Designing a nanobody against a Neisseriales cupredoxin domain

An aspartate in a target loop, next to a glutamate, forms a salt bridge with an arginine of the starting nanobody. The target is a cupredoxin domain-containing protein from Neisseriales, and this acidic loop lies beside strands bearing exposed valines. All structures and binding outcomes here are computer predictions, not measurements.

Target sequence: MFKLNRRGFLSQVATLSAALAGSVVLEQMAQGATERIIRITAKRFEYMPSVVQIKAGESVILELISADVPMGFNLPDLKLRTDVVPGMVARVTIPPQKPREMVFYCDVFCGSGHEDMSGVLKVVA

Starting nanobody: QVQLVESGGALVQPGGSLRLSCAASGFTFSVSVLRWYRQAPGKEREWVAGMRTTDGFKSYEDSVKGRFTISRDDARNTVYLQMNSLKPEDTAVYYCNVISSDNYWGQGTQVTVSS

Co-folded model of the target and the binder:
């Protein structure tokens, strides 16, 4: 099993692609810095942590897991989303940002209360 | 210092109405997730209602839909829960929760629905 392969490589973000690497120039520029990995656990009906803090200019990989049922992660300000499926690790790369706050939420129905499943990504200077 | 203070909890008869308030200090609701929770005696705390400030989306637990309304007043820096058609099963301590720069909780306000 290649669970450890994820630590050694950056994946480009693609809406429908399962490809791990395809743009060497852009990925090489990102690989020149230490990527910070932030783990988020999705459980009905919350993200843990619900406030995620990153520094401006930092590139961050969010690793999302589901603790119970299939859910989603939608960050509309950056037009990023992924499914969060039990037994799999979903990854979303946050490109460098200026200081700002953004709401993310679950966009896959997971039961009563799913619509309140939200959090805040805070980018600090 | 961010602080949340709930108020408005009271003893009311079944079918009555209450409005709970949650006054925030130390921040504004520009980018926040606003929520109300409740905890009845001997039960776990449960989510009741929520609102995202970025798109105005409101959501409610099934048993309170059509009876409860979450809202906010940015000028007063306050979150509200309007509770109509109250039932004995609505008896609980109600908590305000705000996710913004951090995850903040209030101390709670008691609502008792009894004849």
């Amino acid at each position: 099993m290649f669970k450890l392969n994820r630590r050694g490589f950056l994946s480009q973000v693609a809406t429908l692609s399962a490809a791990l690497a395809g743009s060497v120039v852009l990925e090489q520029m990102a690989q020149g810095a230490t990527e910070r990995i932030i783990r988020i656990t999705a459980k009905r009906f919350e993200y843990m942590p619900s406030v995620v803090q990153i520094k401006a200019g930092e590139s961050v990989i969010l690793e999302l897991i589901s603790a119970d049922v299939p859910m989603g992660f939608n960050l509309p300000d950056l037009k990023l989303r992924t499914d969060v499926v039990p037994g799999m690790v979903a990854r979303v790369t946050i490109p460098p940002q200026k200081p700002r706050e953004m709401v993310f939420y679950c966009d896959v129905f997971c039961g009563s209360g799913h619509e309140d499943m939200s959090g805040v990504l805070k980018v600090v200077a | 210092q961010v602080q949340l203070v709930e108020s408005g909890g009271a003893l009311v008869q079944p079918g009555g109405s209450l409005r709970l308030s949650c006054a925030a200090s130390g921040f504004t609701f520009s980018v926040s997730v606003l929520r109300w929770y409740r905890q009845a005696p001997g039960k776990e705390r449960e989510w009741v209602a929520g609102m995202r400030t970025t798109d105005g989306f409101k959501s409610y637990e099934d048993s309170v839909k059509g009876r409860f309304t979450i809202s906010r007043d940015d000028a007063r820096n306050t979150v509200y829960l309007q509770m109509n058609s109250l039932k004995p099963e609505d008896t609980a301590v109600y908590y305000c929760n705000v996710i913004s720069s951090d995850n903040y909780w209030g101390q709670g306000t008691q609502v008792t629905v009894s004849s």

Numbering is sequential along each chain, rather than by an antibody scheme. The aspartate is target D116, and its partner is binder R35. Every change is in the nanobody, and each variant is built on and compared with the incumbent, the best design so far.

1. What does V31Y/L34N/S100A do to the starting design? Prediction: It is deleterious. In CDR1, V31 rests against target E101 and M102, while L34 has no steady partner; S100 in CDR3 grazes target V51 and V120. The variant cannot be placed reliably on the target. Tyrosine may be too bulky, or asparagine may unsettle the fold, but these effects cannot be separated.

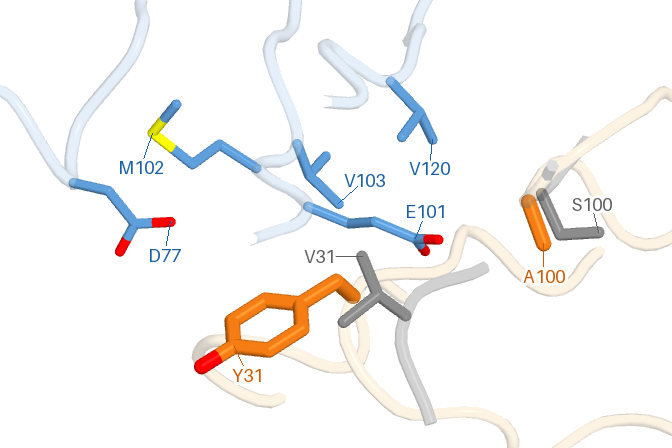
V31Y and S100A near target E101, M102, V103 and V120, with old side chains in gray, new ones in orange and target residues in blue. Each close-up shows one of several predicted models, with close polar atoms joined by dashes; the discussion ignores those that don't recur across predictions.

2. How does V31I/D102G fare? Prediction: The modelled interaction gets weaker. Isoleucine adds a carbon where V31 meets target E101 and M102, and glycine removes a CDR3 carboxylate that only brushes target V51. No dependable binding geometry emerges, and either change could be responsible.

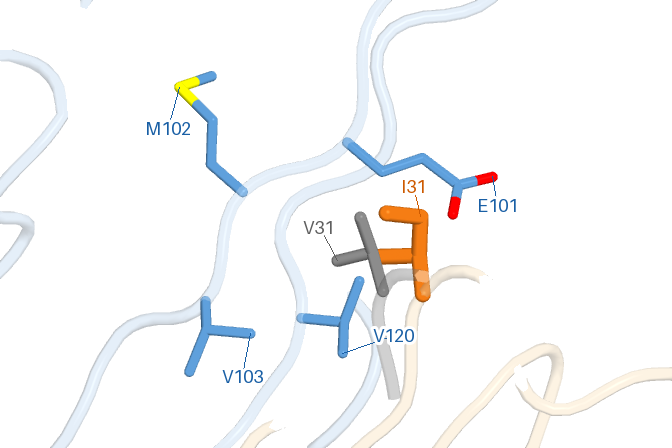
V31I beside target E101, M102, V103 and V120.

3. What follows from S32A/F57P/D102E? Prediction: The effect is negative. S32 in CDR1 has no regular contact, F57 in CDR2 lies against target E115, and D102 skims target V51. The changes remove a hydroxyl, replace an aromatic ring with backbone-constraining proline and lengthen an acid. The resulting complex is too uncertain to show which matters.

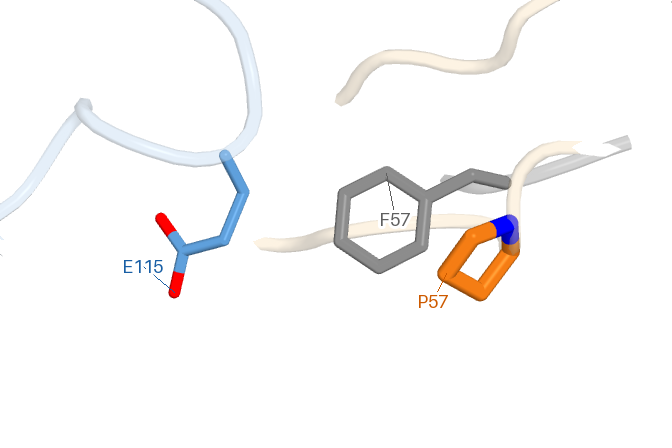
F57P beside target E115.

4. What does V31I do alone? Prediction: It is deleterious. Valine's fit against target E101 and M102 gives way to an unresolved binding position. Since both isoleucine and tyrosine appear in weaker variants, the starting arrangement may have little spare room here, even for one extra carbon.

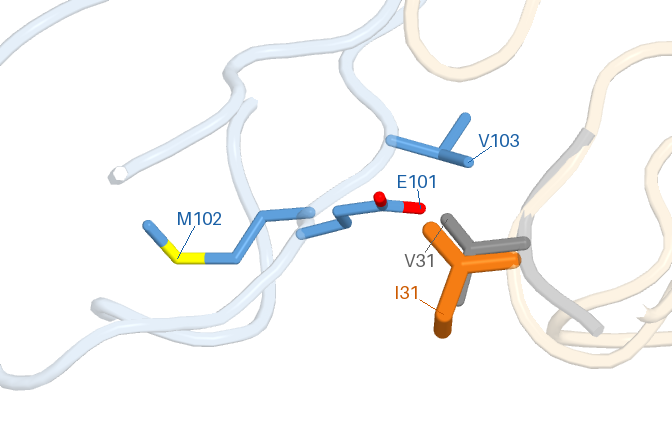
V31I near target E101, M102 and V103.

5. How does F29P/D102E compare with the incumbent? Prediction: The modelled interaction weakens. F29 in CDR1 has no steady target contact and D102 only a marginal one with target V51, so lost contacts explain little. A phenylalanine here often supports CDR1 from within, and proline might distort the loop, but the variant yields no reliable complex to examine.

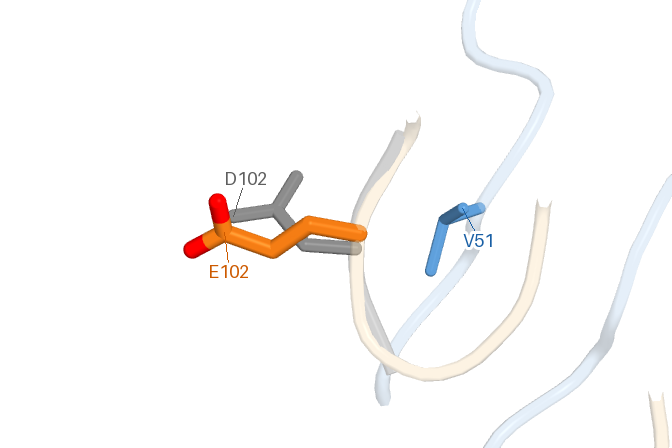
D102E near target V51.

6. What is the effect of S30T/F57P? Prediction: It is negative. Threonine adds a methyl group at a CDR1 position with no settled partner, while proline replaces the ring lying on target E115. The nanobody's placement becomes uncertain. F57P also appears in variant 3, but neither variant tests it alone.

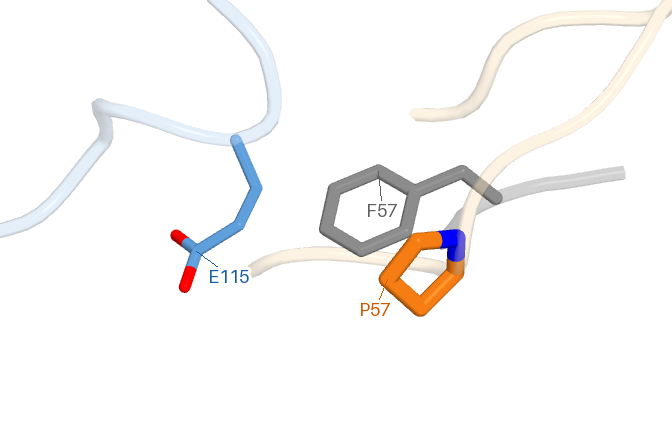
F57P next to target E115.

7. What happens with S32A/S100G/D102E? Prediction: The combination is beneficial and becomes the incumbent. Where S32 had no steady contact, A32 lightly touches target V103 and V120, nonpolar neighbours that suit a methyl group. G100 still grazes target V51 and V120, and E102 still brushes V51. Glycine might let CDR3 settle more easily, but such small contact differences do not explain the gain or credit any one change.

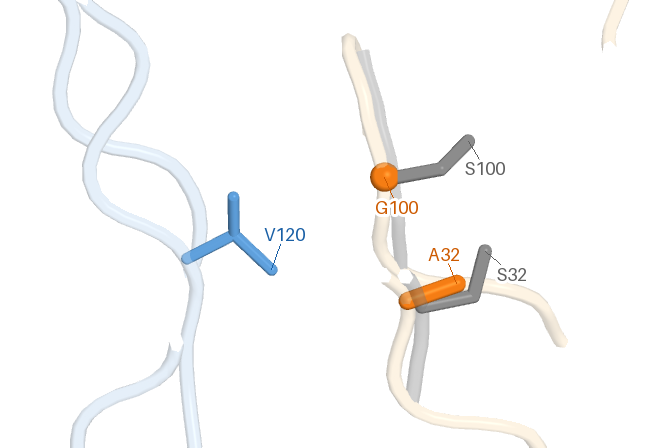
S100G and S32A near target V120.

8. How does the new incumbent respond to F29P/S30T? Prediction: The modelled interaction gets much weaker. Neither CDR1 residue has a consistent target contact beforehand, and no trustworthy arrangement is found afterwards. This second setback involving F29P fits a structural role for phenylalanine, although each comes with another change.

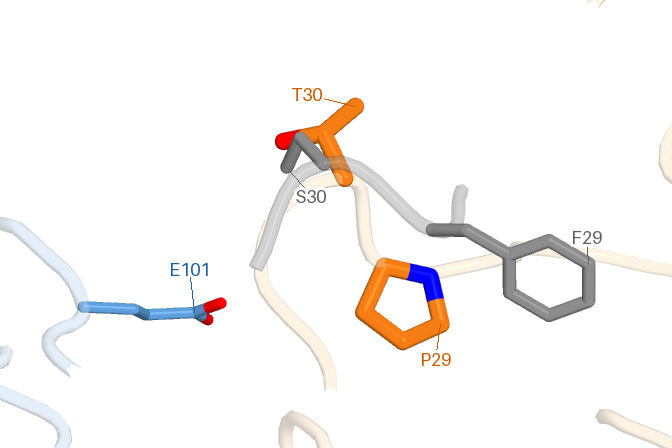
F29P and S30T near target E101.

9. What does V33A/F57P do? Prediction: The effect is positive, and both changes are carried forward. In CDR1, V33 presses on target V103 and S118, whereas A33 only skims target D116 and S118. P57 keeps the contact with target E115. Binder A32 now sits against target V103, R35 hydrogen-bonds to the backbone of target F45, and framework Y37 hydrogen-bonds to target E46. Meanwhile, binder V31 leaves target E101 and M102, and W47 stops packing against target D116. Smaller side chains may allow this reseating, though neither change is isolated.

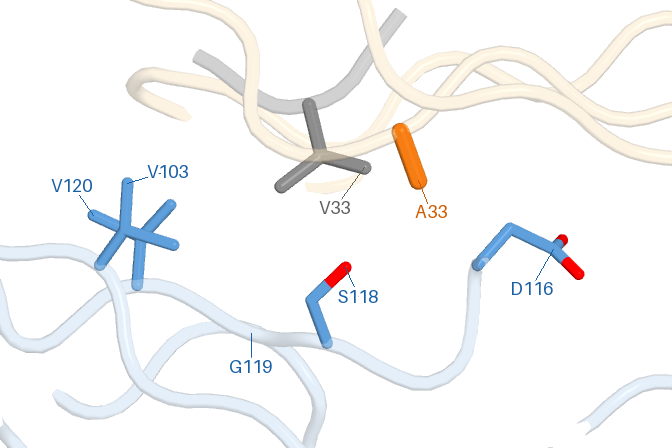
V33A among target V103, D116, S118, G119 and V120.

10. What comes of I99Y/E102V in CDR3? Prediction: It is strongly deleterious. In the incumbent, I99 rests on target S50, and E102 now forms a salt bridge with target K122. Valine cannot maintain that charge pair, and tyrosine may crowd the space isoleucine fills. Either could account for the loss of a well-defined complex.

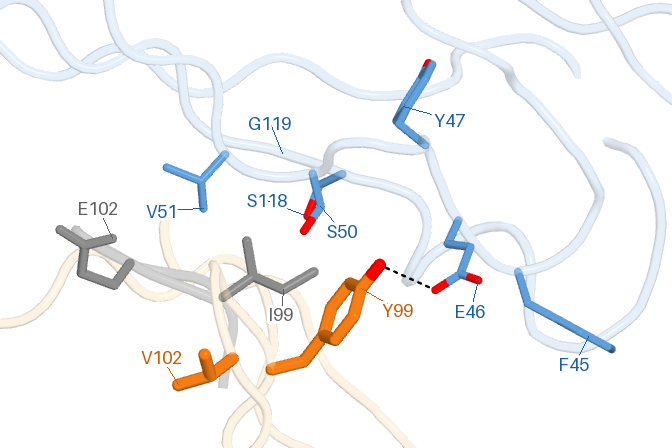
I99Y and E102V with target F45, E46, S50, V51 and S118.

11. How does A32T/L34I/N103L perform? Prediction: The modelled interaction gets weaker. T32 still meets target V103, but alanine's backbone hydrogen bond to target S118 is no longer seen. I34 gains a faint contact with target D116, and in CDR3, L103 settles against target S50, which asparagine only brushed. Branched threonine may hold the backbone away from the target strand, though the other changes could contribute. Added contact does not guarantee a better prediction.

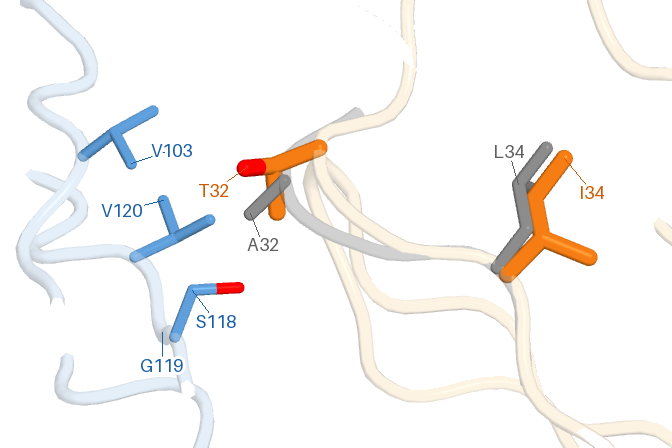
A32T and L34I with target V103, S118, G119 and V120.

12. What does I99L/G100A/S101G do to CDR3? Prediction: The effect is strongly negative. Binder I99 lies on target S50, G100 grazes target V51 and V120, and S101 hydrogen-bonds to target E101 and, through the backbone, to target K122. The changes move a branch point, restrict a flexible position and remove a hydroxyl. Together they may disrupt the loop's fit, and no reliable placement remains.

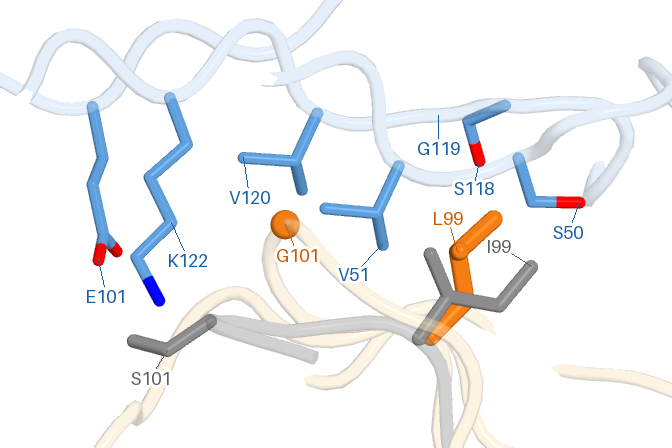
I99L and S101G, with the variant laid onto the earlier design's pose, near target S50, E101, V120 and K122.

13. What does S30T do alone? Prediction: It is strongly beneficial, giving a new incumbent. Serine had no steady partner, but T30 both hydrogen-bonds to and packs against target E101. The nanobody shifts, and its R35 gains packing with target F45 and a hydrogen bond to the backbone of target G113. Threonine's methyl group probably adds surface while orienting the hydroxyl. The same change appears in the weaker variants 6 and 8, so its value seems to depend on the surrounding sequence.

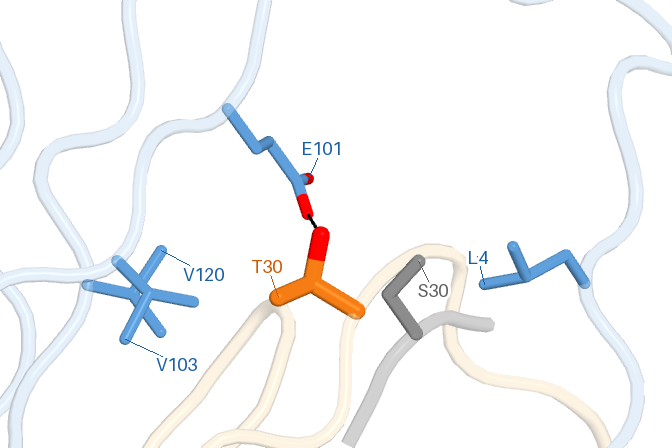
S30T, with the old binder laid onto the new pose, near target L4, E101, V103 and V120.

14. What is the result of R52G in CDR2? Prediction: The modelled interaction becomes far weaker. R52 lies against target D116, where a long, positive side chain suits the acidic loop. With glycine, the nanobody adopts a different orientation, and position 52 merely grazes target P76 and D77. Arginine probably helps hold the binder at its site.

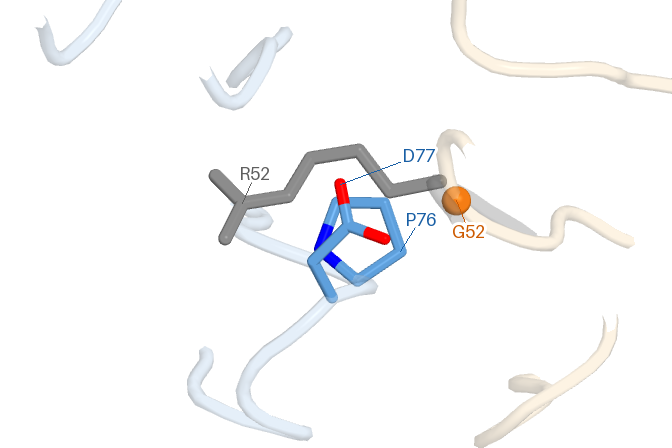
R52G, with the old binder laid onto the new pose, near target P76 and D77.

15. How does T28I/L34A/R52A fare? Prediction: It is strongly deleterious. In CDR1, I28 loses threonine's light touch on target L4, and A34 loses the hydrophobic contact L34 now makes with target F2. A52 only skims target E115, D116 and S118. As the nanobody shifts, its W47 gains a hydrogen bond to target D116, but R35 loses target F45 and G113, and Y37 loses target E46. Removing arginine is a plausible cause, as is shortening leucine.

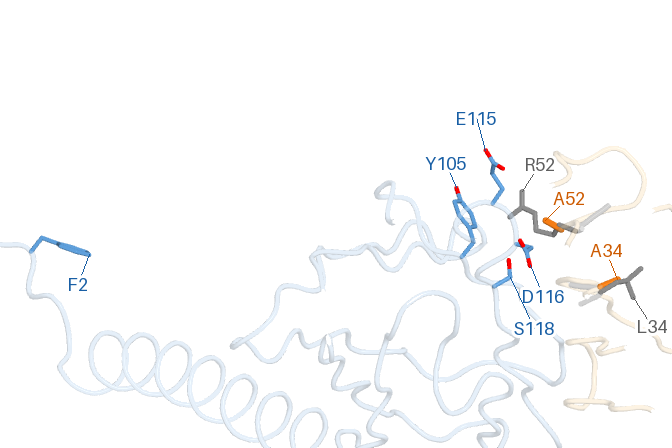
R52A and L34A with target F2, Y105, E115, D116 and S118.

16. What happens with G50N/V98E/I99D? Prediction: The effect is sharply negative. Binder G50 in CDR2 sits just within reach of target D116, V98 in CDR3 has no steady contact, and I99 rests on target S50. Asparagine may crowd the first position, while the two acids bring charge to nonpolar positions near an already acidic site. The complex is too uncertain to distinguish these explanations.

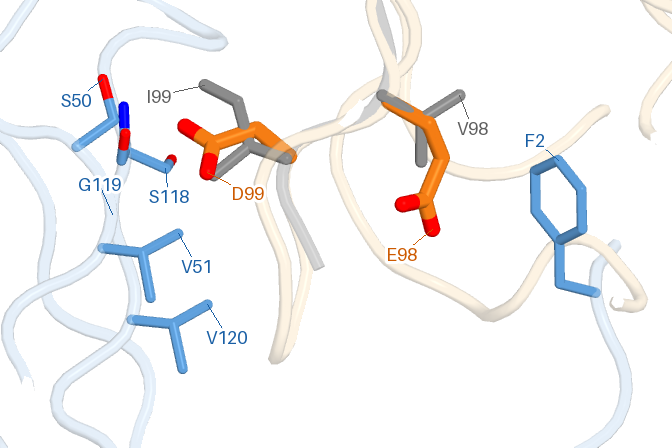
I99D and V98E, with the variant laid onto the earlier design's pose, near target S50, V51, S118 and V120.

17. What does R52Q do? Prediction: The modelled interaction gets much weaker. Glutamine is polar and fairly long, yet arginine's contact with target D116 gives way to no dependable arrangement. Taken with the glycine and alanine variants, this suggests that position 52 needs arginine's positive charge, its reach, or both.

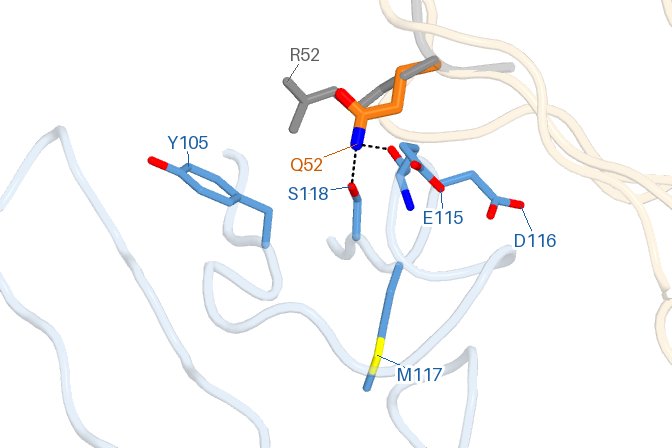
R52Q near target Y105, E115, D116, M117 and S118.

The best design overall is variant 13, carrying S30T/S32A/V33A/F57P/S100G/D102E. It is predicted to bind far better than the start, with moderate confidence in the modelled interface.

Final nanobody: QVQLVESGGALVQPGGSLRLSCAASGFTFTVAALRWYRQAPGKEREWVAGMRTTDGPKSYEDSVKGRFTISRDDARNTVYLQMNSLKPEDTAVYYCNVIGSENYWGQGTQVTVSS

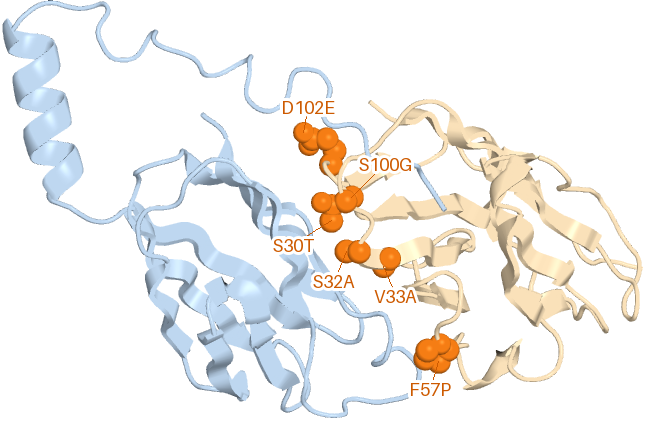
The whole final complex, with the target in pale blue, the binder in pale orange and side chains that differ from the start as orange spheres.

The predictions favor positive side chains facing the target's acidic loop. Binder R35 forms a salt bridge with target D116 and hydrogen-bonds to the backbone at F45, G113 and D116. Binder R52 and S59 also engage D116, while P57 rests on target E115 and W47 covers target F45, S112 and G113.

Along the strands, the predictions favor compact residues and well-placed polar groups: threonine at binder 30 and serine at 101 for target E101, alanines at 32 and 33 near target V103 and S118, and glycine at 100. Binder I99 supplies packing on target S50, and L34 on target F2. Binder acids E102 and E44 pair with target K122 and K43, while Y37 hydrogen-bonds to target E46 and D74 to the backbone of target M1.

The clearest things to avoid are replacing binder R52 and, in the starting arrangement, enlarging V31. Proline at 29, threonine at 32, alanine at 34 and substitutions of I99 also accompany weaker predicted binding, though only in combination with other changes.